The target is a bacterial dehydrogenase.

Target sequence: MSILDGKKTLVIGGAGEVGEGIVRQFLNAGATVVVPSRSQYRLDELRQRLEGCALSRLITKQAGCGTEAGAMDLYDFVLDELSELDVVVASIGGWWQGDSLLNVPLRLWNQLIENSLTAHFVAAKTFLPLLAEKDDGRYIMLNGGAALKVIANAGPISVSAAAQLVLKDVLVEEMKENNVSINTLLISTPIITRSRDVHKPFWLTADEVGLYTAYLASGDLITVPGETIVLHSREELPVLPL

Starting minibinder: GLEDMSIPQLRKRLFYGPDGDEDRLKPPDPEVENALLRKILESEDPSDQAILPLMASSFDSEDFYDR

Modelled complex:
């Protein structure tokens, strides 16, 4: 039985390589999946790579979710297409390493924060109200190991990643009277993606991250409200029923 | 070629391109990233491998980084 059967979902960052694994697993689990991207080309490429999945349940939208205007355009589209929303996955941001924190230009600091922390804030602000209208709405934020471990010359990324944990905690506290589950899924190793040819065998693949995300989204995993779930390697992946 | 570049040189190439244009972050070039990973994984220096937890934050740079 498909664990997301009938669920209406939004995967922000779904056109990214990690997000592709999440979208694939959500489609395979029976979900309807909306994927936004600023690039129609990336959405077309995603659809091609997902050939063999239930593409009738994949809905793409050209929208830039990192700004309030783009997020509102996406919000209106989601209401028009789905009327409601059961699950949001926020697979937002990239990595960077360059200079010591004292040498990072303010312009670069602002860009890195806007493209990660602020984008997460905008996504949550936009879509949590829809999830709160459901009996079992779920919001899942992806994060990485920079949240847990200070890494030299990557200050803006570490600060943003750690701040995203606090952002989640604030949302959990302020929405504790709502029927929405808010979790962070934190992957502490590099993720094996389509383009990443060089890797260690114990790193999780994008499809493995996607499968775990699908079980988290279904409510089939026992979680603590507001939990940050940390996966260090494939060896920590629980045995999931299929 | 990329095989001759140091880890710091590969990082700069990865985020700023062959021109080293620090005014613009670019989506990572997979060829450059794989060259960097190869050097990191071949290194016996633990400080070179400290970067790996950071690389988990490879969710969706193309929609959020400047083009």
């Amino acid at each position: 039985m498909s664990i997301l059967d009938g669920k209406k979902t939004l995967v922000i960052g779904g056109a990214g390589e990690v997000g592709e694994g999440i979208v694939r697993q959500f489609l395979n689990a029976g979900a309807t999946v909306v994927v936004p991207s600023r690039s129609q080309y990336r959405l077309d490429e995603l659809r091609q790579r997902l050939e063999g999945c239930a593409l009738s349940r994949l809905i793409t939208k050209q929208a830039g979710c990192g700004t309030e205007a783009g997020a509102m355009d996406l919000y209106d589209f989601v209401l028009d297409e789905l009327s409601e929303l059961d699950v949001v996955v926020a697979s937002i941001g990239g990595w960077w390493q360059g200079d010591s924190l004292l040498n990072v230009p303010l312009r670069l600091w602002n860009q890195l924060i806007e493209n990660s922390l602020t984008a997460h804030f905008v996504a949550a602000k936009t879509f949590l109200p829809l999830l709160a209208e459901k009996d079992d709405g779920r919001y899942i934020m992806l994060n990485g190991g920079a949240a847990l471990k200070v890494i030299a010359n990557a200050g803006p990324i570490s600060v943003s990643a750690a701040a995203q944990l606090v952002l989640k905690d604030v949302l959990v506290e302020e929405m504790k009277e709502n029927n929405v589950s808010i979790n962070t899924l934190l992957i502490s190793t590099p993720i094996i993606t389509r383009s990443r040819d060089v890797h260690k065998p114990f790193w999780l693949t994008a499809d493995e991250v996607g499968l775990y995300t699908a079980y988290l989204a279904s409510g089939d995993l026992i979680t603590v409200p507001g939990e940050t779930i940390v996966l260090h390697s494939r060896e920590e992946l629980p045995v999931l029923p299929l | 070629g990329l095989e001759d570049m140091s880890i710091p040189q590969l990082r700069k190439r990865l985020f700023y391109g062959p021109d080293g244009d620090e005014d613009r972050l670019k989506p990572p070039d997979p060829e450059v990233e794989n060259a960097l990973l190869r050097k990191i994984l071949e290194s016996e220096d633990p400080s070179d491998q400290a970067i790996l937890p950071l690389m988990a934050s490879s969710f969706d740079s193309e929609d959020f980084y400047d083009r």

Every structure and every change in binding described here is predicted by computation, not measured.

## Trial 1: R11Y

For binding to the target, R11Y is predicted to be inconsequential. In the binder's first helix, Arg11 rests against target Gln97 and hydrogen-bonds to it. Tyrosine loses the bond but lies against both Gln97 and Trp95 of the target. The added aromatic contact may offset the lost polar one. The starting design remains the baseline.

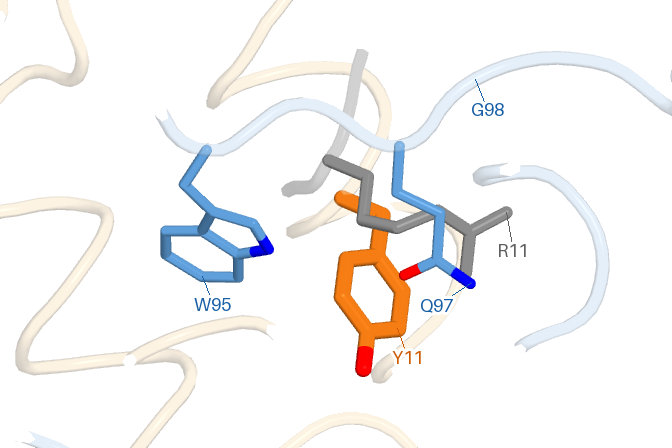
R11Y beside target Trp95, Gln97 and Gly98, with the old side chain gray, the new one orange and target residues blue. These views use one predicted model apiece and draw its polar contacts as dashes; the text follows the consensus of the predictions, so the two can differ.

## Trial 2: D60Q

Relative to the baseline, D60Q gives an equivalent binder in the prediction. Asp60, in the binder's tail, sits against target Gly13 and Gly16 and forms a salt bridge with target Arg42. Neutral glutamine gives these up, instead touching target Glu17 and hydrogen-bonding to Thr193, while the backbone bond to target Gly93 survives. The exchange appears roughly even, and Asp60 stays.

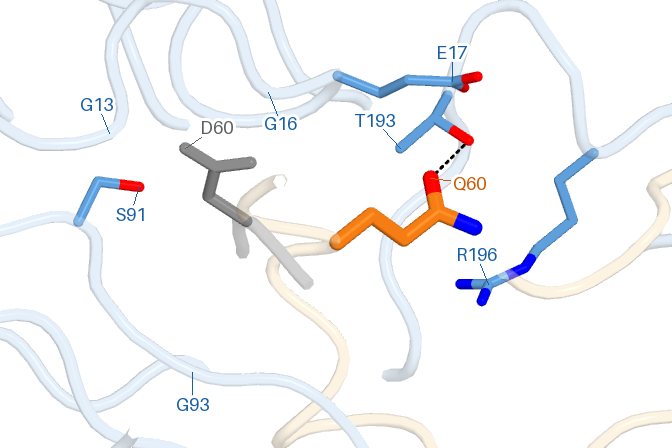
D60Q with target Gly13, Gly16, Glu17, Gly93 and Thr193.

## Trial 3: D60H

The D60H variant and the baseline are expected to bind about the same. Histidine only grazes the target around Gly16 and Gly93, keeping neither aspartate's salt bridge nor its backbone bond. Together with the glutamine result, this suggests that binder position 60 contributes less than its contacts imply. The swap is not kept.

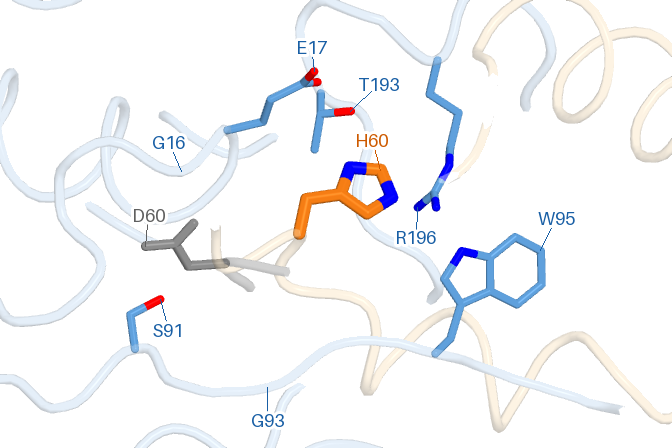
D60H near target Gly16, Glu17, Gly93, Trp95 and Arg196.

## Trial 4: F15H

When you put F15H into the binder, predicted affinity for the target rises. Phe15, in the first helix, lies along target Trp95, Trp96 and Gln97. Histidine still meets both tryptophans and adds a hydrogen bond to the backbone of Gln97. A flat ring with polar nitrogens plausibly suits this patch, where aromatic side chains sit beside an accessible backbone. His15 joins the baseline.

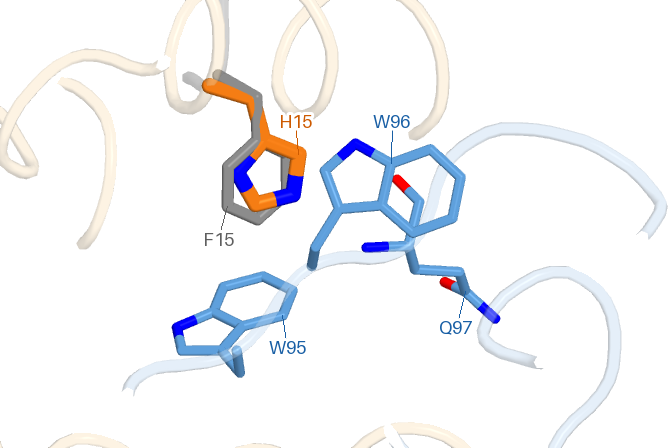
F15H beside target Trp95, Trp96 and Gln97.

## Trial 5: R11Q/H15N

For modelled binding, R11Q/H15N is very harmful. In the current baseline, binder Arg11 touches target Trp95 and Gln97 and bonds to the latter's backbone, whereas the shorter glutamine hardly reaches Gln97. Binder Asn15 preserves histidine's backbone hydrogen bond but no longer meets Trp95.

Both positions thus let go of the same tryptophan, which may explain the large drop, although the cost cannot be divided between them. Neither swap is kept.

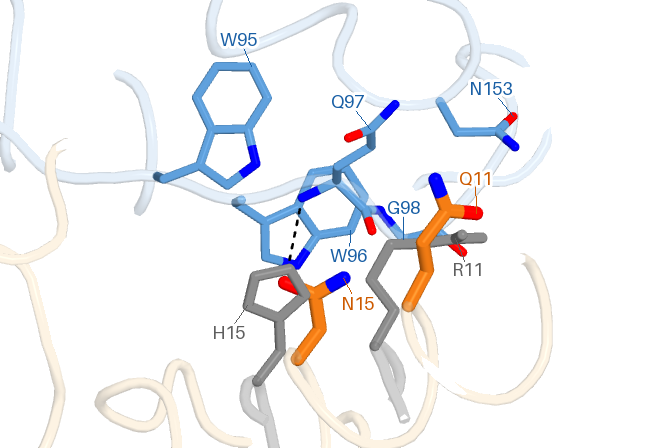
R11Q/H15N with target Trp95, Trp96, Gln97, Gly98 and Asn153.

## Trial 6: M55I

Compared with the baseline, M55I is predicted to make an equally good binder. Met55, in the binder's third helix, touches target Trp95 and Arg196, and its backbone bonds to that arginine. The shorter, branched isoleucine retains only Trp95. Nearby, binder Ala56 gains contact with target Thr189 and Pro190, perhaps compensating. Met55 stays.

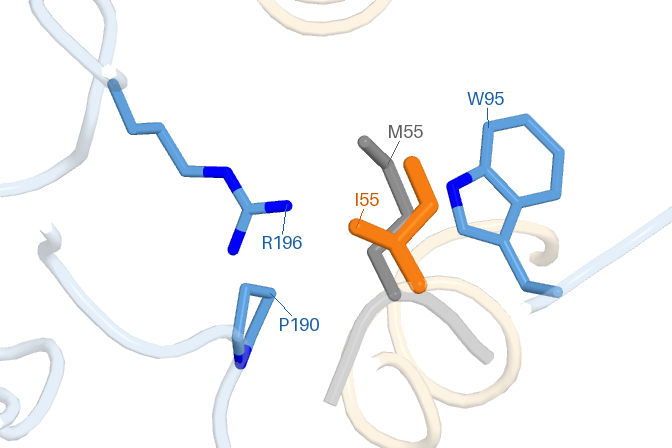
M55I among target Trp95, Pro190 and Arg196.

## Trial 7: F64M

Set against the baseline, the F64M variant is computed to bind tighter. In the binder's tail, Phe64 leans on target Asn115 and bonds to it through its own backbone. Methionine still touches Asn115, also reaches target Gly94, and shifts the backbone bond to target Gln111.

A flexible side chain may fit here more easily than a rigid ring. Binder Ser57 and Asp60 also gain backbone bonds to the target, so the benefit could partly reflect the whole segment resettling. Met64 is carried forward.

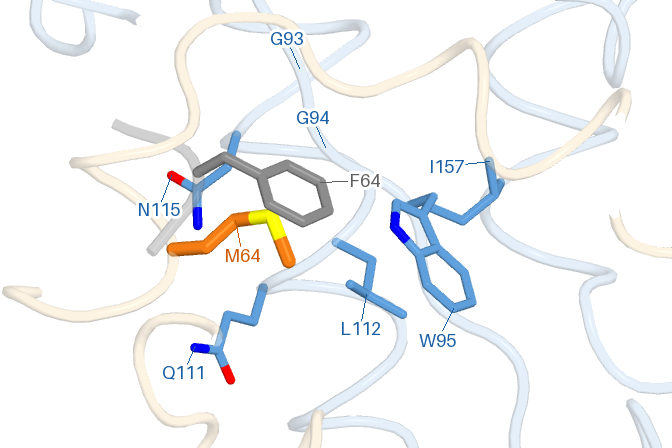
F64M with target Gly94, Trp95, Gln111, Leu112 and Asn115.

## Trial 8: P53I/A56S

With P53I/A56S in the binder, predicted affinity goes up. In the third helix, Pro53 touches target Gly145 and shares a backbone bond with it. Isoleucine loses that bond but extends to target Lys149 and Ile151. Binder Ala56 touches target Ser188 and Thr189, while serine keeps the Thr189 contact and hydrogen-bonds to the Gly145 backbone.

Broader nonpolar contact and a well-placed hydroxyl could each help, but neither is tested alone. Both swaps enter the baseline.

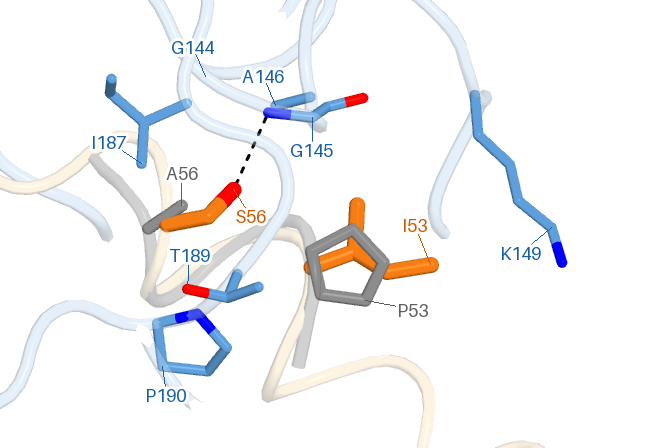
P53I/A56S near target Gly145, Ala146, Lys149 and Thr189.

## Trial 9: D21N/D63G

For binding to the target, D21N/D63G is predicted to be harmful. Binder position 21, in the loop after the first helix, has no lasting target contact with either side chain. In the tail, Asp63 forms a salt bridge with target Arg38 and rests against target Asn115, while glycine retains only the backbone bond to Asn115. The lost bridge is a tempting explanation, but a paired change cannot establish it. The baseline is unchanged.

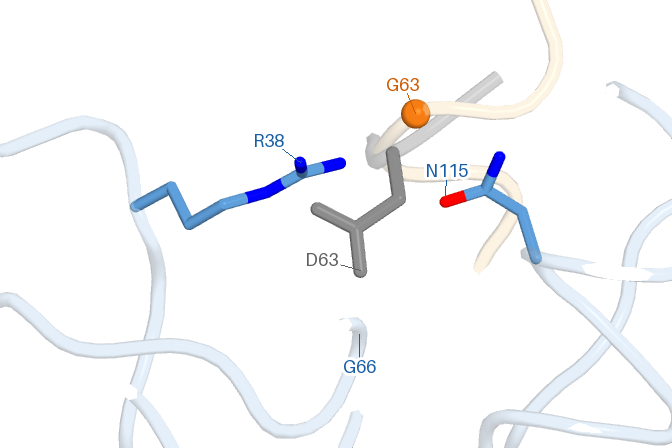
The D63G swap with target Arg38, Gly66 and Asn115.

## Trial 10: L54A/S57M

Relative to the baseline, L54A/S57M yields a binder of similar modelled strength. Leu54, in the third helix, contacts target Trp95, Gln97, Ile151 and Ala154, of which alanine reaches only Trp95. Binder Ser57 touches target Gly144 and bonds to the Ala146 backbone. Methionine trades that bond for wider contact, extending to target Asn143, Ile157 and Ala161. Bulk gained at one position may balance bulk lost at the other, or neither may matter much. The pair is set aside.

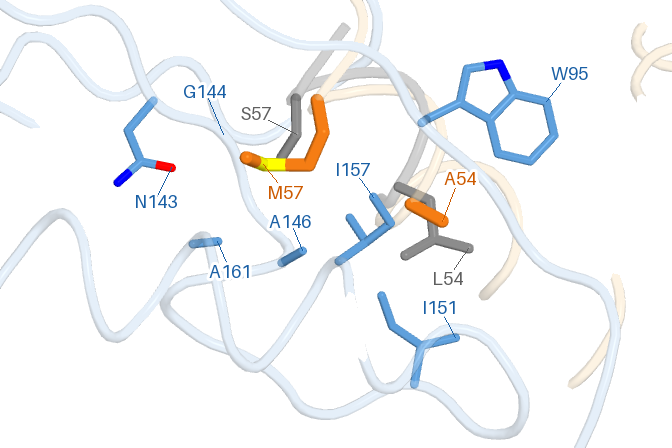
L54A/S57M among target Trp95, Asn143, Gly144, Ala146, Ile151, Ile157 and Ala161.

## Trial 11: N34M

The N34M variant is expected to bind far more weakly than the baseline. Asn34, in the binder's second helix, hydrogen-bonds to the backbone of target Ser195, Asp197 and Val198. Methionine still lies against this loop but has no amide to make those bonds.

Because this is a single swap, the large loss traces to position 34. The missing bonds are the likeliest cause, though contacts along the binder's first helix also shift. Asn34 stays.

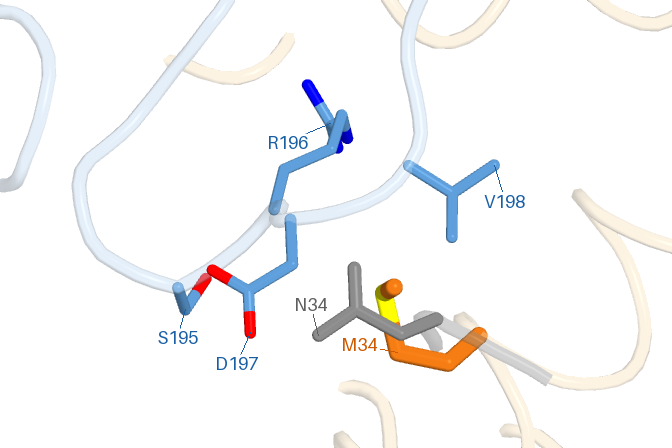
N34M against target Ser195, Arg196, Asp197 and Val198.

## Trial 12: D23Y/L54M

When you introduce D23Y/L54M, computed affinity falls. The binder's loop residue Asp23 forms a salt bridge with target Arg107. Tyrosine keeps a backbone bond to that arginine and touches target Pro105, but cannot pair with the charge. At binder position 54, methionine retains most of leucine's neighbours, exchanging target Gln97 for Ala146. The lost charge pair is a reasonable suspect, though Met54 may also contribute. Both swaps are dropped.

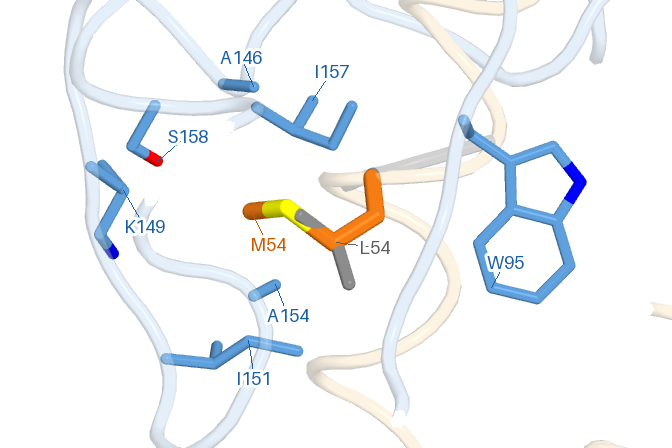
The L54M swap with target Trp95, Ala146, Ile151 and Ala154.

## Trial 13: D63G

For predicted binding, D63G alone makes little difference. As in trial 9, glycine removes the salt bridge to target Arg38 and preserves the backbone bond to target Asn115, so that bridge appears dispensable. The earlier loss now points to D21N or to the combination, for reasons the contacts at binder position 21 do not reveal. The baseline keeps Asp63.

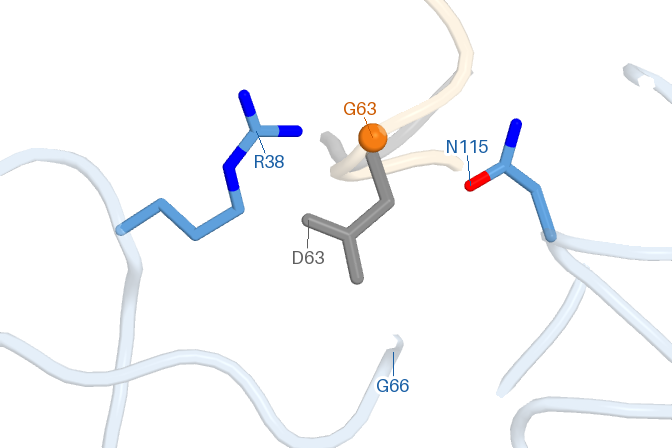
D63G beside target Arg38, Gly66 and Asn115.

## Trial 14: S57M

Against the baseline, S57M alone is modelled as an equivalent binder. Methionine gives up serine's bond to the target Ala146 backbone, settles against target Gly144, Ala146 and Ala161, and makes a backbone bond with target Trp95. Since this brings no clear gain, it seems less likely that Met57 masks a large cost of L54A in trial 10. Ser57 stays.

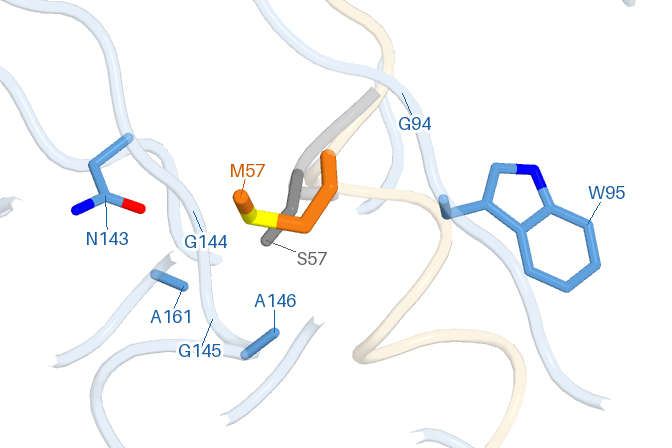
S57M with target Trp95, Gly144, Ala146 and Ala161.

## Trial 15: D63W/M64N

The D63W/M64N variant is predicted to bind about as well as the baseline. In the binder's tail, Trp63 loses the salt bridge to target Arg38 but spreads over target Cys65, Gly66 and Asn115. Binder Asn64 loses methionine's contact with target Gly94, keeps the backbone bond to Gln111 and adds a hydrogen bond to Asn115. These gains and losses may cancel, and neither swap is adopted.

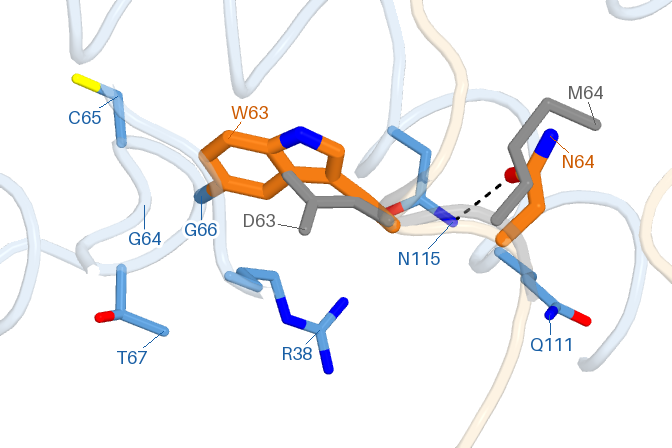
D63W/M64N near target Arg38, Cys65, Gly66, Gln111 and Asn115.

## Trial 16: E44D

When you put E44D into the binder, expected affinity holds. Position 44 lies in the loop between the binder's second and third helices, and neither residue makes a persistent target contact. Shortening such a side chain while keeping its charge probably changes little at the interface. Glu44 stays.

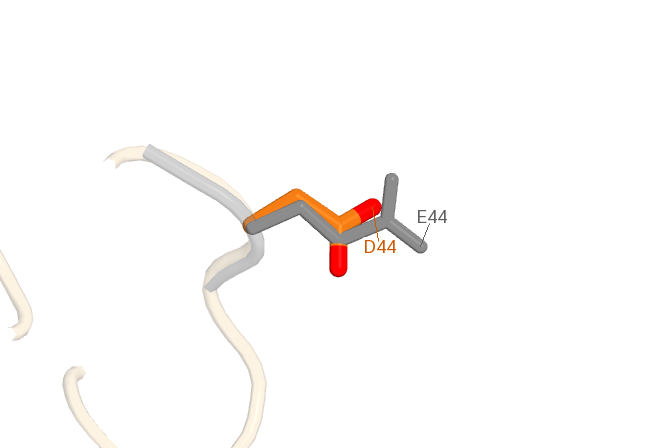
E44D, with no target residue close enough to be drawn.

## The final design and what the target favors

The best design carries F15H/P53I/A56S/F64M. It is predicted to bind far better than the starting design, and its interface is modelled with confidence.

Final sequence: GLEDMSIPQLRKRLHYGPDGDEDRLKPPDPEVENALLRKILESEDPSDQAILILMSSSFDSEDMYDR

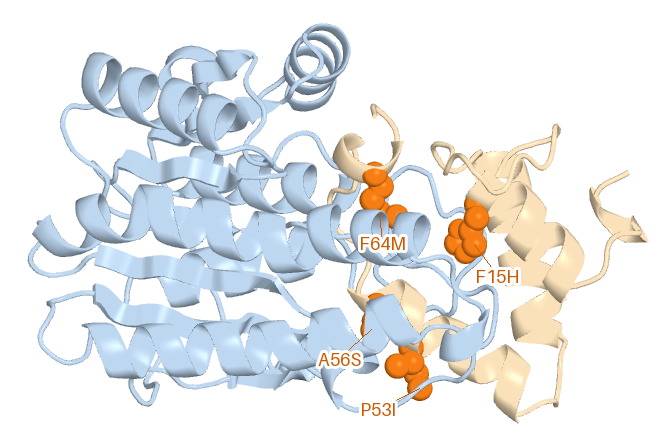
The final complex, with the target pale blue, the binder pale orange and the side chains changed by F15H/P53I/A56S/F64M as orange spheres.

The predictions favor a binder that surrounds target Trp95, here with Arg11, Leu14, His15, Leu36, Ile51, Leu54 and Met55. At binder position 15, they prefer a ring that can also hydrogen-bond to the target backbone. Position 11 accepts arginine or tyrosine, both able to reach the tryptophan.

Against the target loop from Ser195 to Val198, the predictions strongly favor the amide of binder Asn34 over methionine. In the third helix, they favor nonpolar Ile53 together with small, polar Ser56, and in the tail, flexible Met64 over phenylalanine. Binder Leu37, Leu41, Leu52 and Phe59 also make broad contacts, though no trial tests them.

The changes to avoid, on these predictions, are removing the hydrogen bonds of binder Asn34 and shortening positions 11 and 15 together. Keeping binder Asp21 and Asp23 is prudent, although each is altered only as part of a pair. Binder positions 44, 57, 60 and 63 tolerate the single swaps tried, even where a salt bridge disappears, so a contact seen in a model needs testing before it is treated as essential.